A phenylalanine on a β-strand of the target lay against both the first strand and the second helix of the starting minibinder, a 75-residue protein. The target was a peptidase S9 prolyl oligopeptidase catalytic domain-containing protein from Nostocales.

Target sequence: MPSRKDFLSNPYLTEDLKIKPEQIIVFGRSVGGGSAIDLAARKPIAGLIIESTFTSAFRVVVPFPILPFDKFNNLEKIKKVKVPVLVMHGKLDDIVPFEHGEKLFAAVTTPKLYLWVEDANHNDFFEVAQEKYGQKLREFAELVSKN

Starting binder: MIFLAFTKDGAVVGLSSDNTFIVERLAKKLEAKSDNPDFKVKPDGNHLFVRFSKKSNSDAYDEMFDIVAELAKEL

Co-folded model of the target and the binder:
């Protein structure tokens, strides 16, 4: 039986709306970015958006890797993503330092876009980005539709 | 986690959350702000779906991205 958390298999989506994974852009923020990357690396979705996402859970709490194969290693997983990616991050983020966004962006091997917001921190990114947020999402949706 | 998908006749934005209180709260907030018959909110346990019917490209995209931003604040 599919998990009640399996968004891609929800009957409203698959049966009522008849939406396939290949039509879906997945968006994750912060910790949820890891789940979004994992899904994008394993399923044939249309595109991936991550906002304020870390390279590894251990690097946010512990500054060095403890295990050789970190299960939540987003940097390794994002290299396996085969669809367009948008990475968004505030340059003043003091929860997930900006370098995490840069590293994740650099690791993407597919068509990619970024939104770096000079004055944004972790929890005010949308408010500081203002119209740039929607403009970048629209630009990304257009990129996805061409691929 | 948020998702968005474009259909022939519009778009859908969704939220998947382990916290069903957030799903229900967002559903009520979004239902209260829309008298548009082409704008439908459907909570379903851990999931929230918001469906948009196509009116014009500009209006549909602006409203959809506002909803995405609103949902993102709850992540």
């Amino acid at each position: 039986m599919p998990s009640r958390k399996d968004f891609l298999s929800n009957p409203y989506l698959t049966e009522d709306l008849k939406i396939k994974p290949e039509q879906i852009i997945v968006f994750g923020r912060s910790v949820g970015g890891g789940s979004a990357i994992d899904l994008a690396a394993r399923k044939p979705i249309a595109g991936l958006i991550i906002e304020s996402t870390f390279t590894s859970a251990f690097r946010v709490v512990v500054p060095f890797p403890i295990l050789p194969f970190d299960k939540f290693n987003n940097l390794e997983k994002i290299k396996k993503v085969k669809v367009p990616v948008l990475v968004m991050h505030g340059k003043l983020d003091d929860i997930v330092p900006f370098e995490h966004g840069e590293k994740l962006f650099a690791a993407v091997t597919t068509p990619k876009l970024y939104l770096w917001v000079e004055d944004a921190n972790h929890n005010d990114f949308f408010e500081v980005a203002q119209e740039k947020y929607g403009q970048k999402l629209r630009e990304f949706a257009e990129l996805v539709s061409k691929n | 986690m948020i998702f968005l998908a474009f259909t022939k006749d519009g778009a859908v934005v969704g939220l998947s959350s382990d916290n069903t209180f957030i799903v229900e709260r967002l559903a009520k907030k979004l239902e209260a702000k829309s008298d548009n018959p082409d704008f439908k909110v459907k909570p379903d346990g851990n999931h929230l779906f918001v469906r948009f019917s196509k009116k014009s490209n500009s209006d549909a995209y602006d409203e959809m991205f506002d909803i995405v931003a609103e949902l993102a604040k709850e992540l």

That phenylalanine was target F27, and it and target I25 formed backbone hydrogen bonds with the binder's first strand. The binder's sheet covered target F7, Y12 and L13, while its second helix ran past target F126, E127 and R138. All structures and binding changes here were computed, and none was checked by measurement. Mutations were made in the binder, each mutant being compared with the parent sequence, the best design up to then.

Carrying L4F+N46R+F65M+L75M, the binder was essentially unchanged in predicted binding. On the first strand, F4 kept its backbone bond to target I25 and also reached target I49, while M65 on the second helix held target L137 but let go of R138. Gain and loss may have cancelled, and the parent sequence stayed.

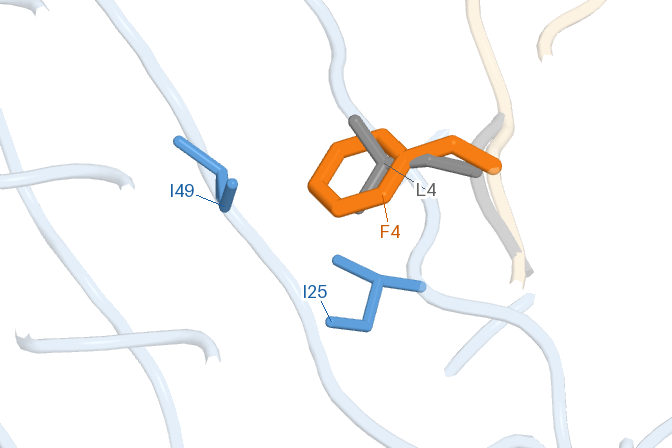
L4F beside target I25 and I49, with the old side chain in gray, the new one in orange and target residues in blue. Only one of the repeated predictions is pictured each time, with dashes for its possible hydrogen bonds; the text counts only contacts that most of the models share.

Predicted binding, given A69G, rose. In the second helix, alanine had rested against target F126 and Y133, which glycine only grazed, and binder E70 now met F126. Removing the methyl group may have let the helix settle differently against these rings. This mutant became the parent sequence.

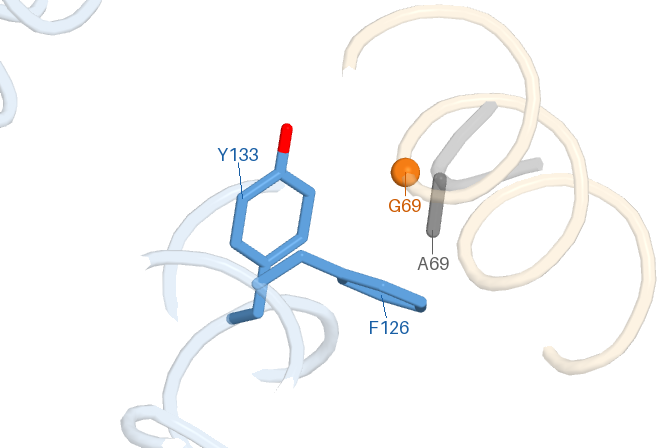
A69G with target F126 and Y133.

Our model suggested that T7I+L15R+D62E+K73R hindered recognition of the target. I7 still touched target I19, and E62 still paired with target R138. Near the helix end, however, R73 gave up the lysine's salt bridge to target E127 and lay near target R29, a like charge and a possible source of the penalty. The mutant was discarded.

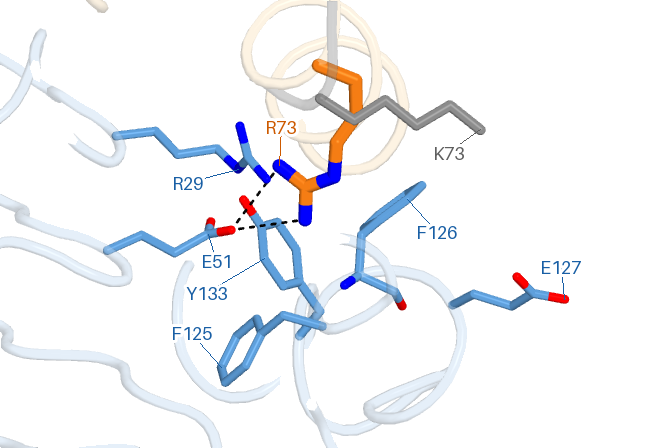
K73R among target R29, F126 and E127.

After M1F, the computed affinity was much lower. The N-terminal methionine had nestled against target S35, A36 and L39. The ring reached target F7 and V26 but lost A36, and binder F3 lost target L8 and V26. A rigid ring probably fitted this recess less well than a flexible chain, and M1 stayed.

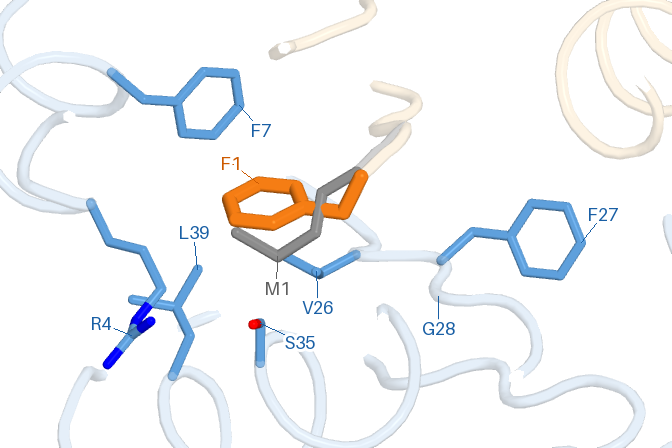
M1F with target F7, V26, S35 and L39.

With A5H+D44L+F49T+K73R in place, predicted binding was far weaker than for the parent sequence. On the fourth strand, F49 had spanned target F7, N10, Y12 and L13, whereas threonine reached only Y12. L44 could not make the aspartate's hydrogen bond to target N10. Since R73 kept the bridge to target E127 this time, the losses on the sheet seemed likelier causes. None of these mutations was kept.

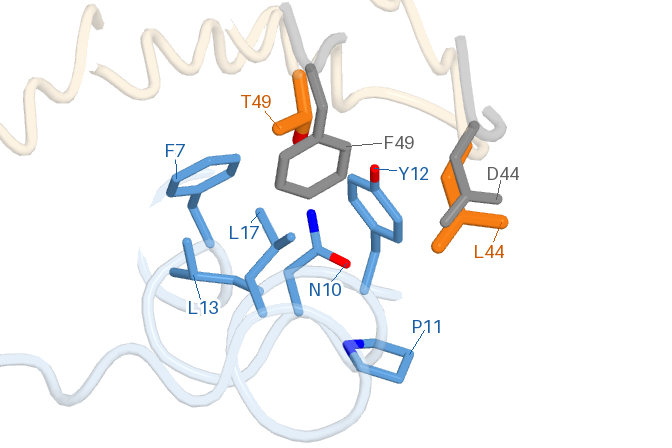
F49T and D44L near target F7, N10, Y12 and L13.

Carrying H47D, the binder was about level with the parent sequence in modelled binding. On the fourth strand, aspartate preserved the histidine's contact with target F7 and hydrogen bond to N10, and added a salt bridge to target R4. Either polar side chain appeared to serve, and H47 remained.

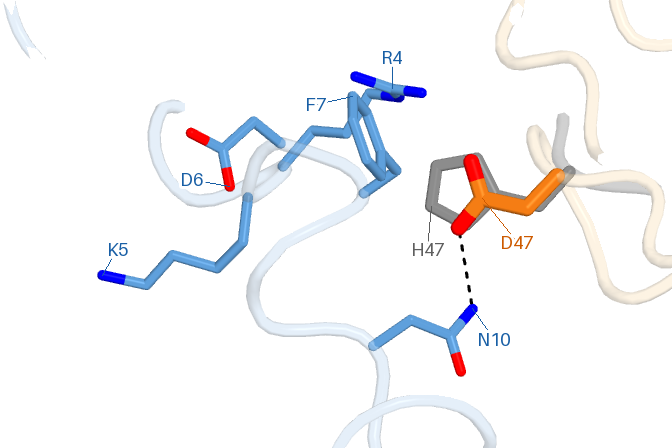
H47D with target R4, F7 and N10.

Predicted binding, given I2L+H47W+G69V+K73F, dropped sharply. W47 touched target F7 but lacked the bond to N10, and F73 could form no salt bridge with target E127. V69 put bulk back against target F126 and Y133, where removing it had helped. Any of these could have contributed, and the set was dropped.

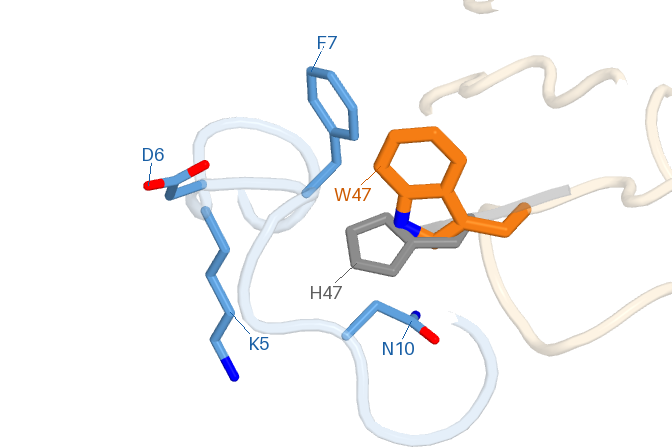
H47W beside target F7 and N10.

Our model suggested that M1A+F49M+R51M+D66E hindered recognition. Alanine was too short to reach target S35, A36 and L39, and M51 on the fourth strand lost target L17. M49 covered the same residues as the phenylalanine, so the vacated N-terminal recess was a more plausible cause. The parent sequence stood.

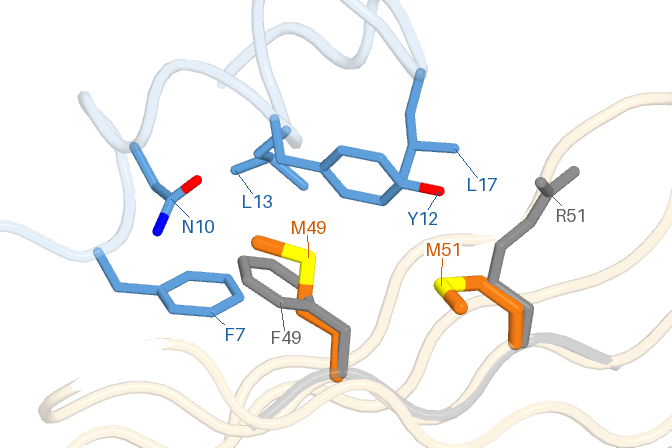
F49M and R51M with target F7, Y12, L13 and L17.

After I2M+D18E+L48T+F65Y, the expected affinity was lower. In the loop after the second strand, E18 lost the aspartate's salt bridge to target R4. Y65 kept target L137 and R138 and added G134, but brought a hydroxyl to a partly nonpolar surface. The effects could not be separated, and nothing was carried forward.

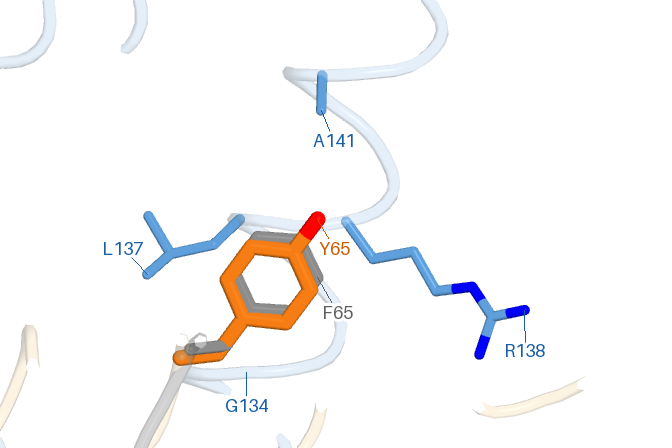
F65Y against target G134, L137 and R138.

With M1H+N46E+F49L+E70L in place, computed binding was much weaker. The shorter, polar H1 missed target L39, L49 retained only target Y12, and L70 drew back from target F126. A hydrogen bond from E46 to target S3 apparently could not offset the thinner hydrophobic packing, so the mutant was set aside.

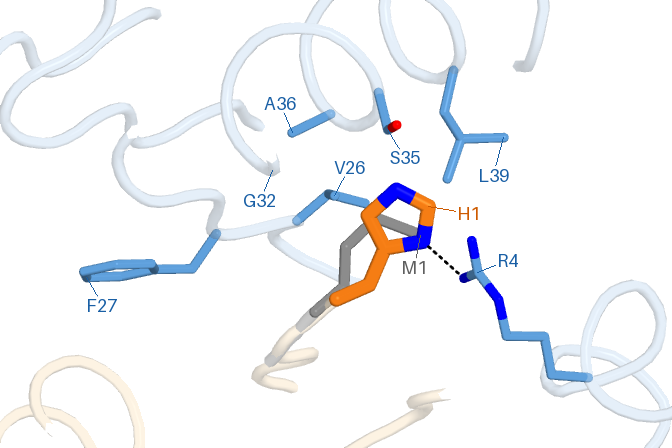
M1H near target S35, A36 and L39.

Carrying R51W+S58T+F65L+K73H, the binder was impaired in predicted binding. W51 held target L17 but lost Y12, while L65 maintained the phenylalanine's contacts. H73 bonded to the backbone of target F126 instead of pairing with E127, perhaps a poor exchange. The parent sequence was retained.

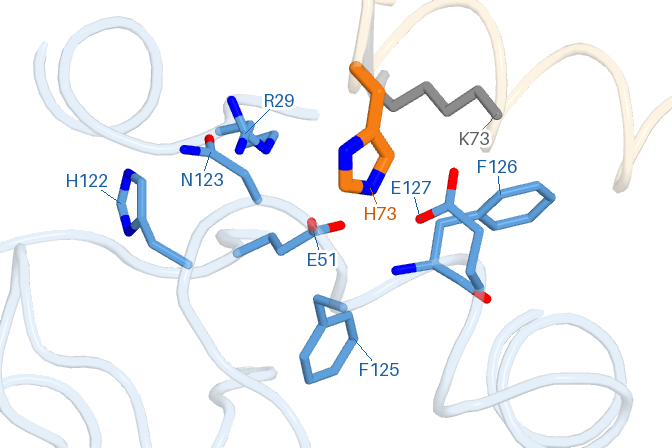
K73H with target F126 and E127.

Modelled binding, given K28R, stayed about level. Neither lysine nor arginine at this position on the first helix made lasting contact with the target, which probably explained the indifference. K28 was kept.

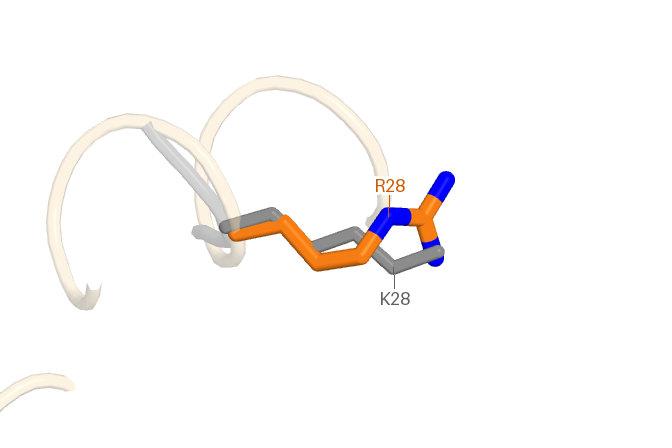
K28R, with no target residue near enough to be drawn.

Our model suggested that G14V+Y61I+F65D+K73Q greatly hindered recognition. V14 and I61 gained contact with target F7 and R138, respectively. However, D65 replaced a ring with a short charged group and lost target L137 and R138, and Q73 lacked the bridge to target E127. Uncovering L137 was plausibly costly, and the mutant went no further.

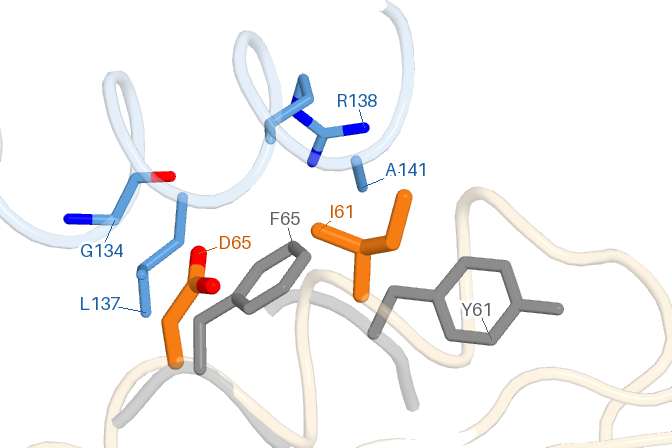
F65D and Y61I near target G134, L137 and R138.

After F3I+L4I+S16R+D66Q, the predicted affinity was higher. I3 kept target F7 and I24 and traded L8 and V26 for L13, while I4 preserved the backbone bond to target I25. Isoleucine favors strands and may have steadied this pairing. On the helix, Q66 lay against target F126, which aspartate had only brushed. R16 still touched target F7, though it came near the like charge of target R4. No mutation could be credited alone, and all four entered the parent sequence.

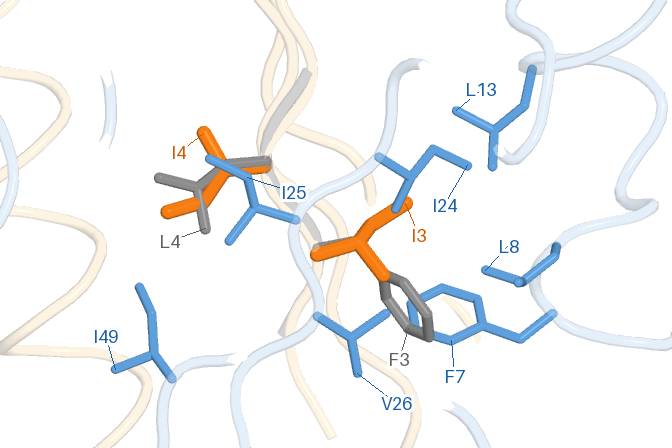
F3I and L4I with target F7, L13, I24 and I25.

With I2M+F6W+D18N+F49Y in place, predicted binding was about the same as for the new parent sequence. M2 kept both the backbone bond and the packing with target F27, and W6 added target I25 to its contact with A141. Y49 still covered target F7, Y12 and L13 and hydrogen-bonded to N10. These gains may have balanced the loss of the bridge to target R4 at N18. The parent sequence stayed.

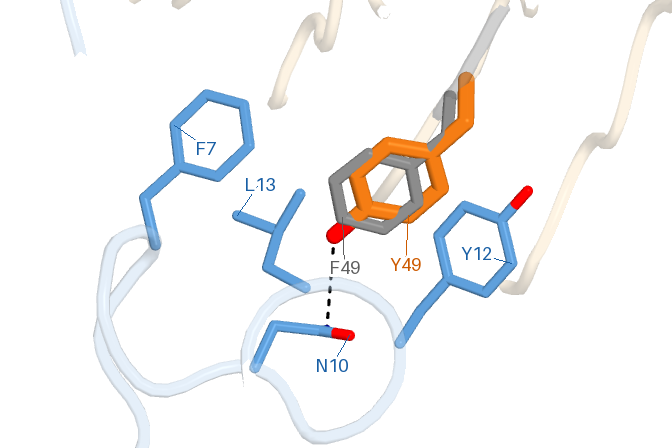
F49Y with target F7, N10, Y12 and L13.

Carrying I2G, the binder was impaired in computed binding. Glycine kept the backbone bond to target F27 but had no side chain to lay against its ring, and binder A72 also lost that contact. Although binder I4 and L75 now touched the ring, they apparently could not substitute, and I2 was kept.

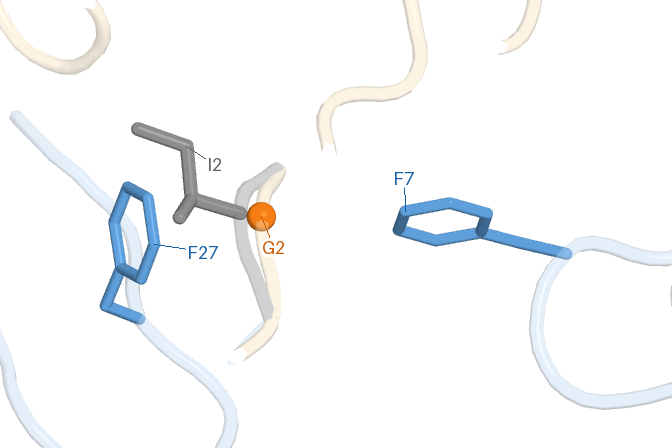
I2G with target F7 and F27.

The best design was therefore the starting binder with F3I+L4I+S16R+D66Q+A69G. Its predicted binding was far better than that of the start, and its interface was modelled with confidence.

Final binder: MIIIAFTKDGAVVGLRSDNTFIVERLAKKLEAKSDNPDFKVKPDGNHLFVRFSKKSNSDAYDEMFQIVGELAKEL

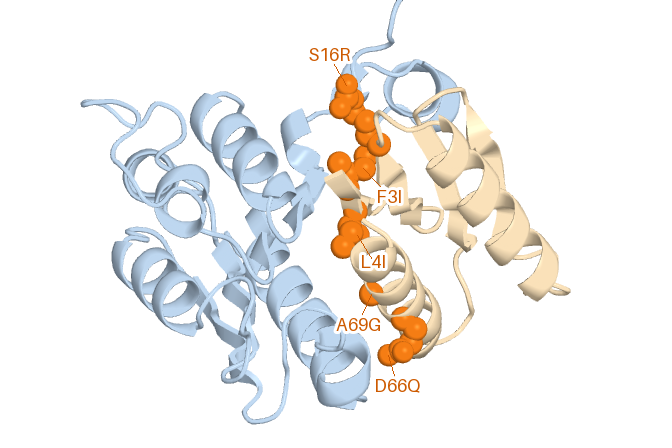
The final complex, with the target in pale blue, the binder in pale orange and side chains that differ from the start as orange spheres.

The predictions favored a binder whose first strand paired with target I25 and F27, with a hydrophobic side chain at position 2 against the F27 ring and, in the best design, isoleucines at 3 and 4. At position 1 they favored methionine by target S35 and L39. On the binder's sheet, they preferred an aromatic residue at 49 over target F7, Y12 and L13, and histidine or aspartate at 47 bonding to target N10. Along the second helix, they favored a nonpolar residue at 65 against target L137, glycine at 69 by target F126 and Y133, and lysine at 73 paired with target E127.

The clearest things to avoid, each tested singly, were phenylalanine at binder position 1 and glycine at 2. Threonine or leucine at 49, aspartate at 65, valine at 69 and any replacement tried for K73 also accompanied weaker predicted binding, though only alongside other mutations.